Designing a minibinder for a Nocardia pentapeptide repeat protein

The target was a pentapeptide repeat-containing protein from Nocardia.

Target sequence: MSVRFPTLLRQTTIAESELQVCDLANVQADDSSMFESVVGNGRITGLSWTAGVLRDVLVESTRADMASFAESRLSKVVFRDCDLRQADFQRTDFRNVRFERCNLAGARFTGARIQQNLRFEDCDLTGIYGVTALRGATIQGGDLETLAATLARELGITVELGS

Starting binder: DETLLELGLRLARQMKQPGQRLKIQQLQEDENGNEIIVLIKVEVDEDGNKTVEEIIYDPGVDPDDVEPVPVPVN

The predicted pose of the binder on its target:
Amino acid sequence: MSVRFPTLLRQTTIAESELQVCDLANVQADDSSMFESVVGNGRITGLSWTAGVLRDVLVESTRADMASFAESRLSKVVFRDCDLRQADFQRTDFRNVRFERCNLAGARFTGARIQQNLRFEDCDLTGIYGVTALRGATIQGGDLETLAATLARELGITVELGS
Amino acid sequence: DETLLELGLRLARQMKQPGQRLKIQQLQEDENGNEIIVLIKVEVDEDGNKTVEEIIYDPGVDPDDVEPVPVPVN
């Protein structure tokens, strides 16, 4: 006889999986792990992956706005062509992580730590929070004027765009 | 509220590409409070046919040694 528990997918492991065109919106998967997997062409809006692990994971062409990876460890992870607006990376540990052509507008990085090699390539970083936690990251391409305004704000410098 | 099996079946119905696989497992408790592991495996073969299996086993047991229970897919 199997035992069924309600709703929360805590302590869940996804391994060696390819999730194409899958909808995980608003799933609560705290303390969960994902290994050697691909999430593609999907929707993870509002997914909670708090205090979890992602290792050897590709997330591509996926709507991931408001997804949370807070307090997680990400190792060998690529986000490619994703909508990550307002995503939560607070207190996330990054090791060999790349964001390629992602919309990260309004994403939160407060308290994040870079253990090794974090890159943003052609990303929208408009209005991100906690940019000081990204010390040591590499940013290639993107809108440098918008990034400069974000950096100035963290220093307490007011930037007013044209009048 | 969605159980692990219900999530696995929902994802299986969405998975249409040949060669896709899902292995998702969760630590749960049985009626007596003993820890068990519920593993859901989904495979999409080269013809697009889906196989869903449920494997329930005790921690420390190799799931490959446990007889899977087929689960119908709608």
């Amino acid at each position: 006889m199997s035992v069924r528990f309600p709703t929360l997918l805590r302590q869940t492991t996804i391994a060696e999986s390819e999730l194409q065109v899958c909808d995980l919106a608003n799933v609560q998967a705290d303390d969960s792990s994902m290994f050697e997997s691909v999430v593609g062409n999907g929707r993870i809006t509002g997914l909670s992956w708090t205090a979890g692990v992602l290792r050897d994971v590709l997330v591509e062409s996926t709507r991931a706005d408001m997804a949370s990876f807070a307090e997680s460890r990400l190792s060998k992870v690529v986000f490619r062509d994703c909508d990550l607006r307002q995503a939560d990376f607070q207190r996330t540990d990054f090791r060999n992580v790349r964001f390629e052509r992602c919309n990260l507008a309004g994403a939160r990085f407060t308290g994040a730590r870079i253990q090794q090699n974090l890159r943003f390539e052609d990303c929208d970083l408009t209005g991100i929070y906690g940019v000081t936690a990204l010390r040591g990251a590499t940013i290639q391409g993107g809108d440098l004027e918008t990034l400069a305004a974000t950096l100035a704000r963290e220093l307490g410098i007011t930037v007013e765009l044209g009048s | 509220d969605e159980t692990l099996l219900e999530l696995g079946l929902r994802l299986a119905r969405q998975m249409k590409q040949p060669g896709q696989r899902l292995k998702i497992q969760q630590l749960q408790e049985d009626e007596n409070g003993n820890e068990i592991i519920v593993l859901i495996k989904v495979e999409v073969d080269e013809d697009g046919n889906k196989t869903v299996e449920e494997i329930i086993y005790d921690p420390g047991v190799d799931p490959d040694d446990v007889e899977p229970v087929p689960v119908p897919v709608n």

Every structure and every change in binding described here was computed, not measured.

The first step was R10→K + Q26→S. The binder's R10, in its first helix, hydrogen-bonded to the backbone of target D23, while Q26, in its first strand, bonded to target T12 and the backbone of target R10. For binding to the target, the pair was predicted to be harmful. Both replacements only grazed the target, probably because these smaller side chains could not reproduce the bonds. The starting design remained the template, the best design so far and the base for further substitutions.

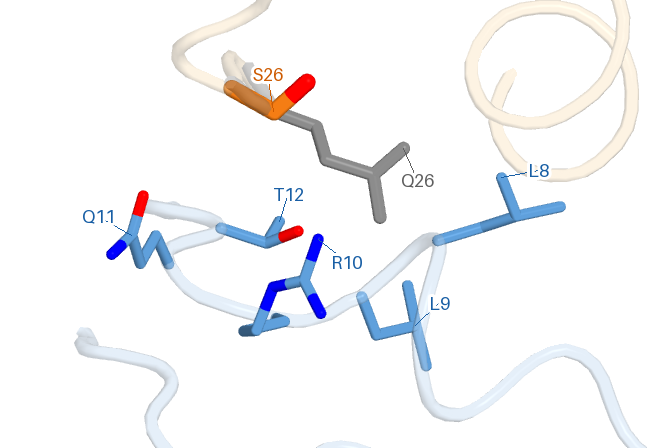
Q26→S near target R10, Q11 and T12, with the old side chain in gray, the new one in orange and target residues in blue. Here and below, any dashes link polar atoms that lie close in one sampled model; only those that persist from model to model count as bonds in the text.

Next came L5→F + Q20→N + R21→L. Binder L5 had no lasting target contact, binder Q20 lay against target Q20, and both binder Q20 and R21 bonded to the backbone of target E18. The result was likely on par with the template, so it was set aside. N20 bonded to the backbone of target Q20 instead, L21 kept the backbone pairing, and F5 stayed out of the interface. Trading one bond for another may have changed little overall.

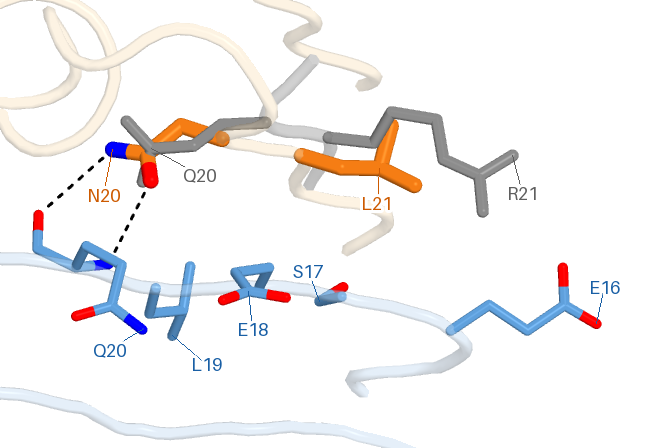
Q20→N and R21→L beside target E16 through Q20.

Step three, Q17→L + Q20→N, replaced loop and strand glutamines that both rested against target Q20. This variant's predicted binding outperformed the template's, and it became the new template. N20 again moved its hydrogen bond from target E18 to the backbone of target Q20, which L17 only brushed. Binder M15 gained contact with target C22, and binder R21 with target S17 and E18. A snugger fit may explain the gain, though N20 had brought none alongside different substitutions.

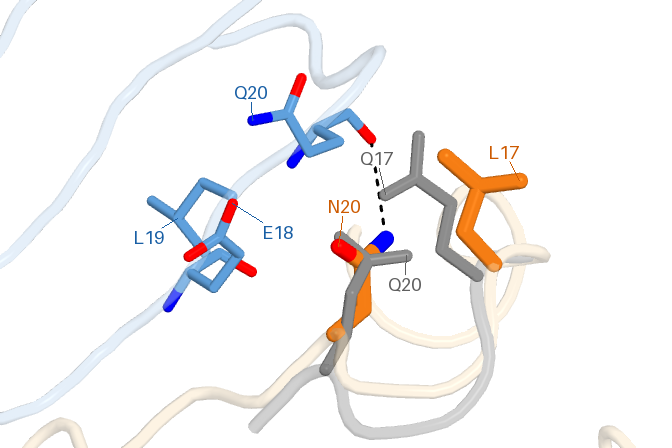
Q20→N and Q17→L near target E18, L19 and Q20.

N20→Q + R21→K + Q25→M altered strand residues that bonded to the target backbone: N20 at Q20, R21 at E16 and E18, and Q25 at T13. The combination was predicted to harm binding. The strand pairing survived and M25 leaned on target T13, but the restored glutamine returned to target E18, K21 kept only its backbone bond, and binder M15 left target C22. Undoing the closer fit was the likely cost.

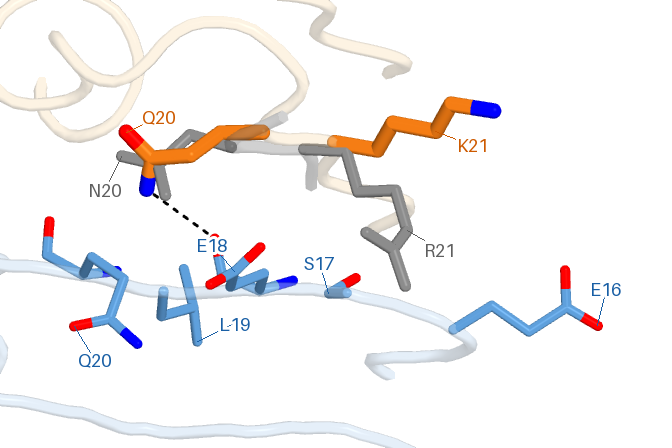
R21→K and N20→Q along target E16 through Q20.

In E2→G + L22→F + Q25→Y, the outgoing E2 hydrogen-bonded to target T7, L22 sat against target L19, and Q25 paired with target T13. This was likely a far poorer binder than the template. G2 lost its contact, while both aromatic residues kept their partners. The rings may have fitted awkwardly, but the contacts do not explain so large a drop.

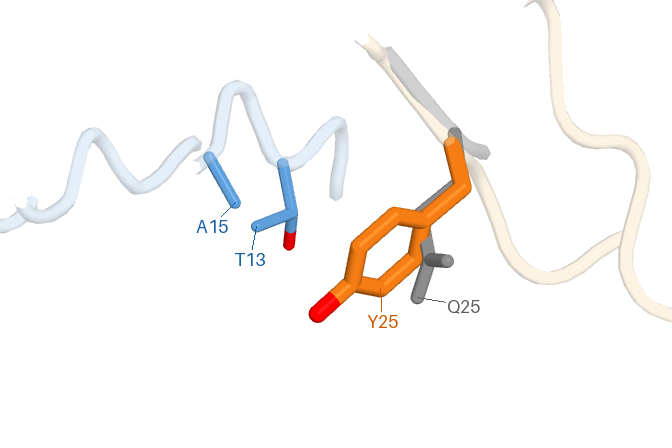
Q25→Y beside target T13 and A15.

Step six was E2→N + R10→H + K23→Q. Binder E2 and R10 bonded to target T7 and D23 respectively, and binder K23 formed a salt bridge with target E16. The variant's modelled binding paralleled the template's, and it was not kept. The T7 bond and salt bridge disappeared, but Q23 retained backbone bonds to target A15 and S17, and H10 held target D23 while reaching target F5. Either the lost interactions were dispensable or new contacts offset them.

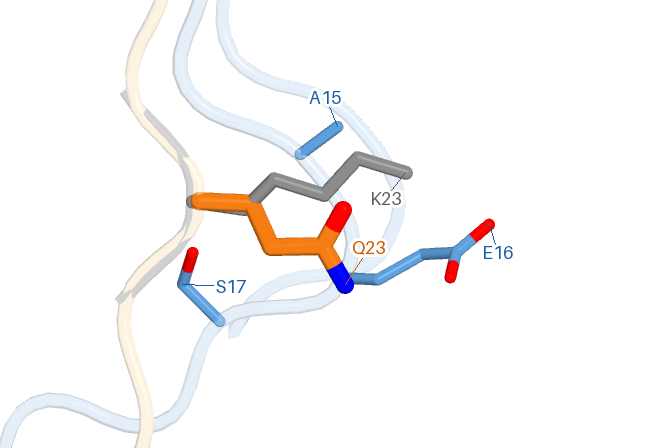
K23→Q near target A15, E16 and S17.

L4→W + N20→R changed a helix leucine that skimmed target L9 and T12, and the asparagine bonded to target Q20. For predicted binding, this was very harmful. The binder could not be placed reliably, leaving no new contacts to interpret. Both replacements were much larger, so crowding is one possible cause.

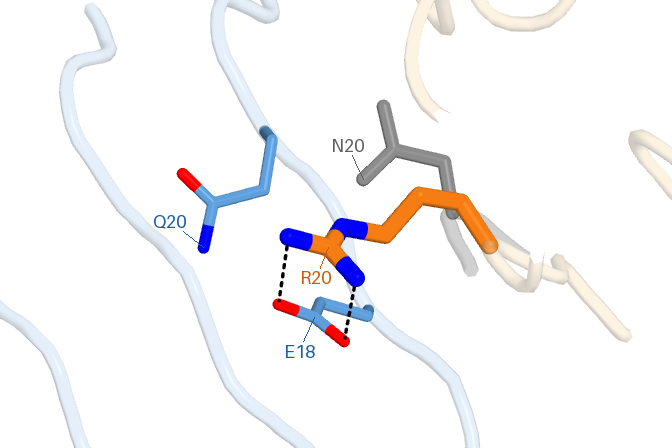
N20→R with target E18 and Q20.

R10→M + K23→L + Q26→D replaced the side chains that bonded to target D23, to target E16, and to target R10 and T12, respectively. The outcome was likely a much poorer binder than the template. L23 preserved its backbone bonds, but M10 and D26 made only glancing contact. Since losing the salt bridge had been tolerated before, the missing hydrogen bonds were the stronger suspects.

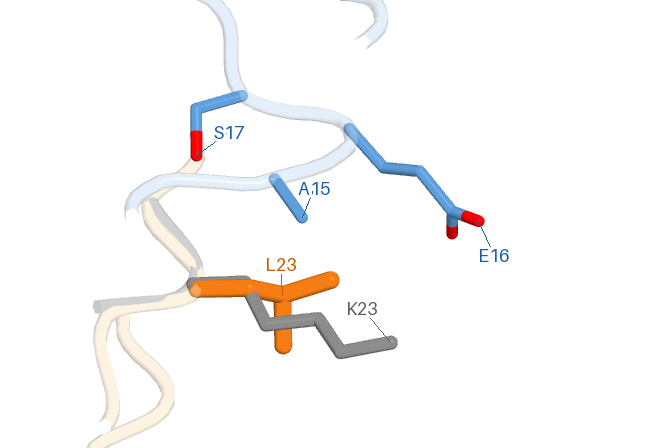
K23→L beside target A15, E16 and S17.

Step nine was L7→T + L22→R. Binder L7 nestled against target L9 and L24, and binder L22 against target L19. The variant's computed binding fell far below the template's, and no dependable bound arrangement emerged. Leucines bury well against each other, so polar or charged replacements probably suited this surface poorly.

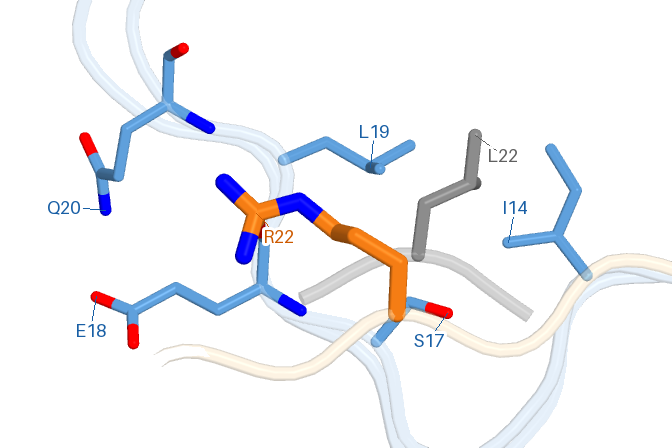
L22→R among target I14, S17, E18, L19 and Q20.

L7→Y + R21→K + Q26→Y involved the leucine against target L9 and L24, the arginine along target E16 to E18, and the glutamine bonded to target R10 and T12. The set was predicted to be very harmful to binding. Y7 met target V27 instead of the leucines, K21 and Y26 lost side-chain hydrogen bonds, and binder R10, L11 and M15 lost contacts around target C22 and D23. The helix seems to have sat less well.

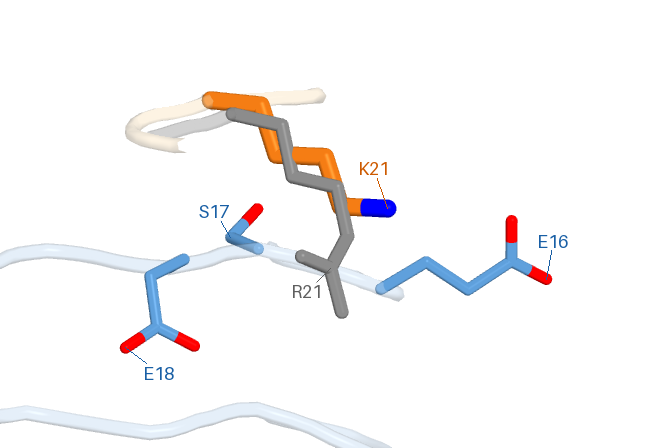
R21→K near target E16, S17 and E18.

With L7→K + Q25→M, the residues replaced were again the leucine touching target L9 and L24 and the glutamine paired with target T13. This likely made a far poorer binder than the template, and its position on the target was uncertain. A charge among leucines is a plausible cause, though M25 had also appeared in an earlier, smaller loss.

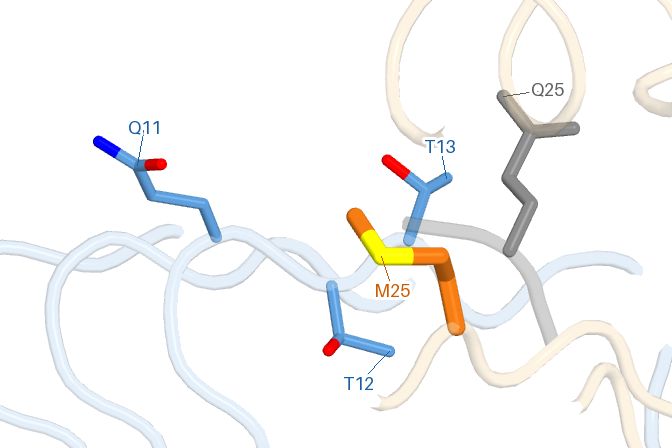
Q25→M with target Q11, T12 and T13.

Step twelve was L7→F + K23→Y + Q25→E. Binder L7 touched target L9 and L24, K23 bridged to target E16, and Q25 paired with target T13. The variant's predicted binding outperformed the template's, and all three substitutions were carried forward. F7 kept both leucines and added target T7, Y23 lay against target E16, and E25 kept the backbone pairing. Binder L22 also reached target I14, although binder L11 left target C22. Broader nonpolar contact probably helped, but no substitution was tested alone.

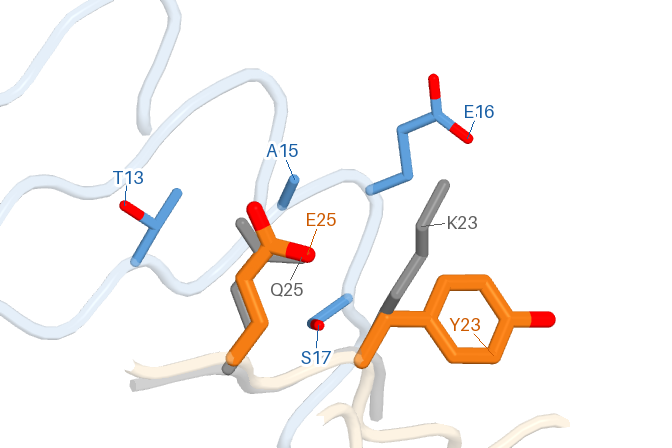
K23→Y and Q25→E along target T13, A15, E16 and S17.

L4→H + M15→I changed residues that lay lightly on target L9 and T12 and against target C22, respectively. For binding, the modelled effect was very harmful. The binder shifted: H4 hydrogen-bonded to target R10, T12 and D30, I15 moved to target L19, and binder F7 lost target L9. The new polar bonds apparently did not make up for the altered seating.

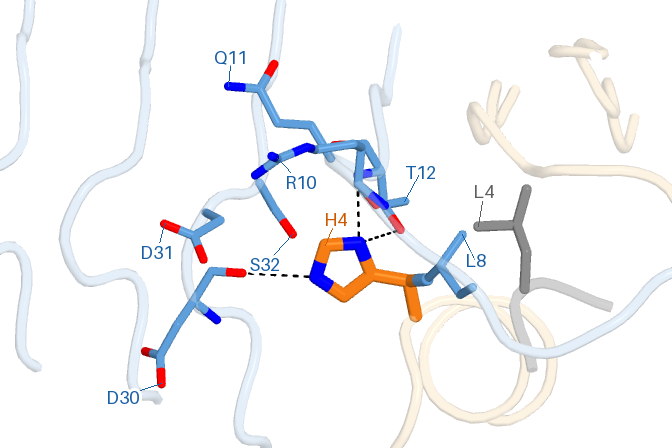
L4→H near target R10, T12, D30 and D31, with the old binder laid onto the new pose.

Then came E25→I + Q26→H + L27→F. Binder E25 paired with target T13, Q26 bonded to target R10 and T12, and L27 grazed target Q11. The result was likely a much poorer binder than the template, with no trustworthy placement. Losing the glutamine's bonds would fit earlier steps, but there were no contacts to confirm it.

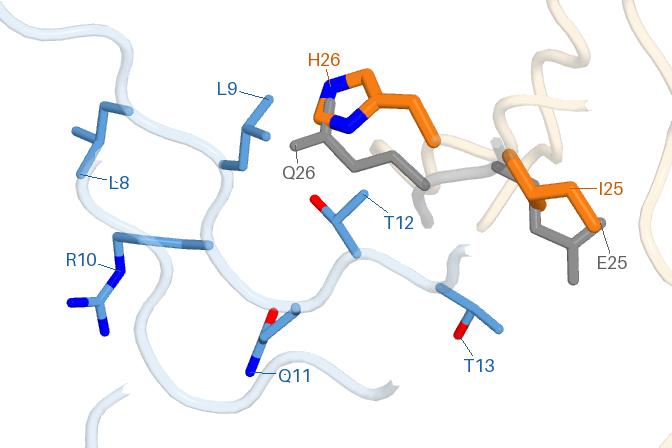
Q26→H and E25→I near target L8 through T13, with the variant laid onto the earlier design's pose.

F7→R + N20→R replaced the ring against target T7, L9 and L24 and the amide bonded to target Q20. This variant was predicted to underperform the template by a wide margin, and its binding position was unresolved. Charge at position 7 and arginine at position 20 had each accompanied large losses before, so either could have been responsible.

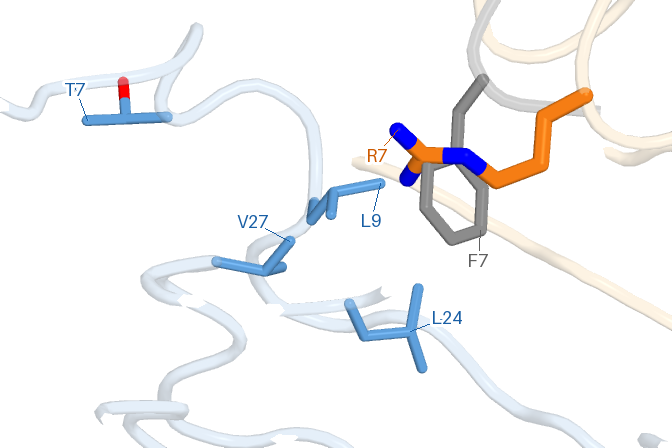
F7→R with target T7, L9, L24 and V27.

Step sixteen, N20→Q + E25→Q, restored the starting glutamines at positions bonded to target Q20 and T13. The reversal was predicted to harm binding. Both bonds persisted, but binder M15 moved from target C22 to L19, and binder R21 traded close contact with target E18 for a salt bridge. As in step four, the longer amide at position 20 may have disturbed its neighbours.

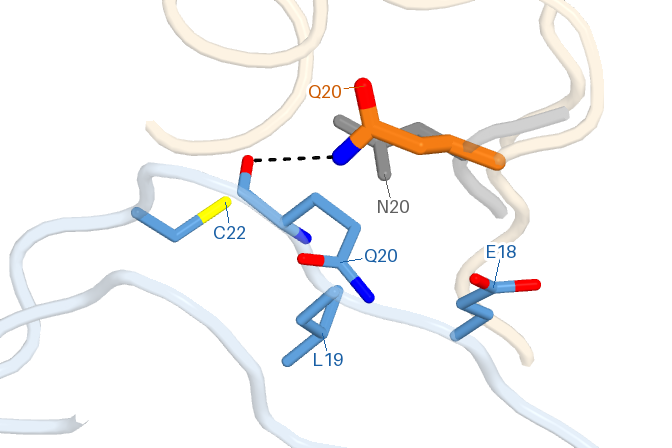
N20→Q near target E18, L19, Q20 and C22.

In E2→M + Y23→R + E25→S, the old residues bonded to target T7, rested on target E16 and paired with target T13, respectively. The variant was likely on par with the template, which stayed in place. M2 touched target T7, R23 restored the salt bridge to target E16, and S25 kept the pairing. These positions seemed able to exchange side-chain contacts while the backbone bonds held.

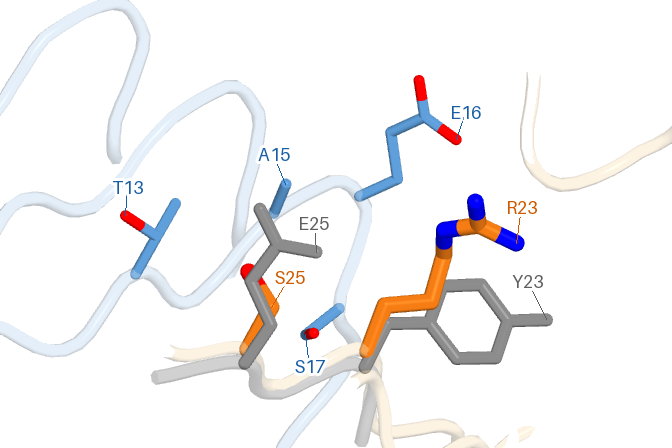
Y23→R and E25→S beside target T13, A15, E16 and S17.

I24→Y + E25→R changed the isoleucine against target T12 and I14 and the glutamate paired with target T13. The variant's expected binding underperformed the template's. Both positions kept their partners, and binder R21 gained a salt bridge to target E18, so the contacts leave the decline unexplained.

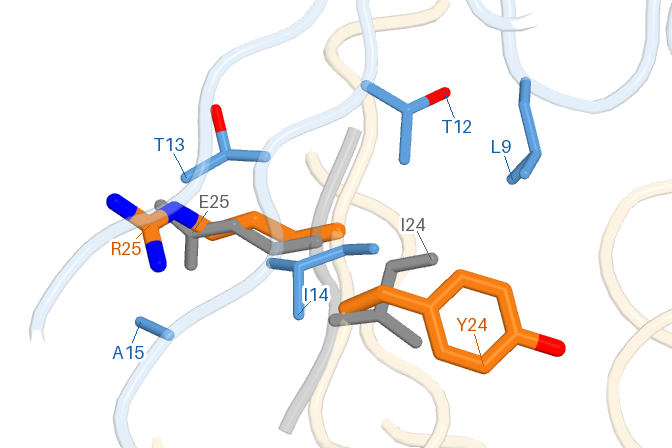
I24→Y and E25→R near target T12, T13 and I14.

The best design came from step twelve and carried L7→F + Q17→L + Q20→N + K23→Y + Q25→E. It was predicted to bind far better than the start, with a confidently modelled interface.

Final binder: DETLLEFGLRLARQMKLPGNRLYIEQLQEDENGNEIIVLIKVEVDEDGNKTVEEIIYDPGVDPDDVEPVPVPVN

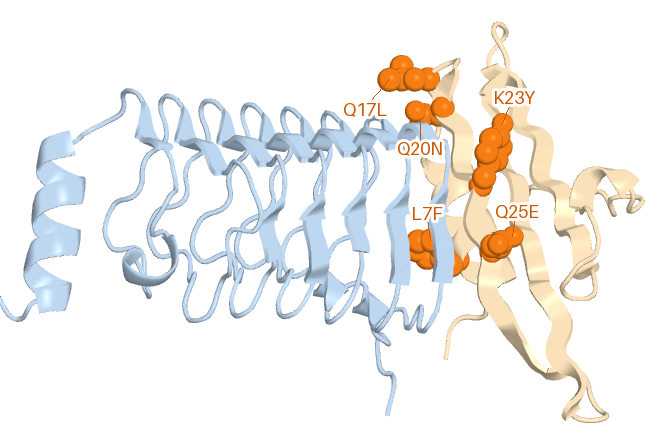
The whole final complex, with the target in pale blue, the binder in pale orange and side chains that differ from the start as orange spheres.

For this target, the predictions favor a binder strand, positions 20 to 26, paired along the target's strand through the backbones of residues 21, 23 and 25. Those positions allowed some variety: tyrosine, arginine, lysine and glutamine all served at 23, and glutamate or serine at 25, although bulky replacements at 25 appeared only in losses. The strand's ends favor amides that reach the target backbone, asparagine at 20 and glutamine at 26. Between them, aliphatic L22 and I24 cover target L19, I14 and T12.

On the binder's helix, the predictions favor phenylalanine or leucine at 7 against target L9 and L24, supported by L11 on target L24, Q14 bonding to target D23, and the nearby M15 on target C22. Position 10 appears to suit a hydrogen-bonding arginine or histidine, and its arginine reached target T7 in the final design. Because substitutions always came in groups, the cautions are inferences: avoid polar or charged residues at 7 and 22, rings at 4, 22 and 24, arginine at 20, and replacing the glutamine at 26.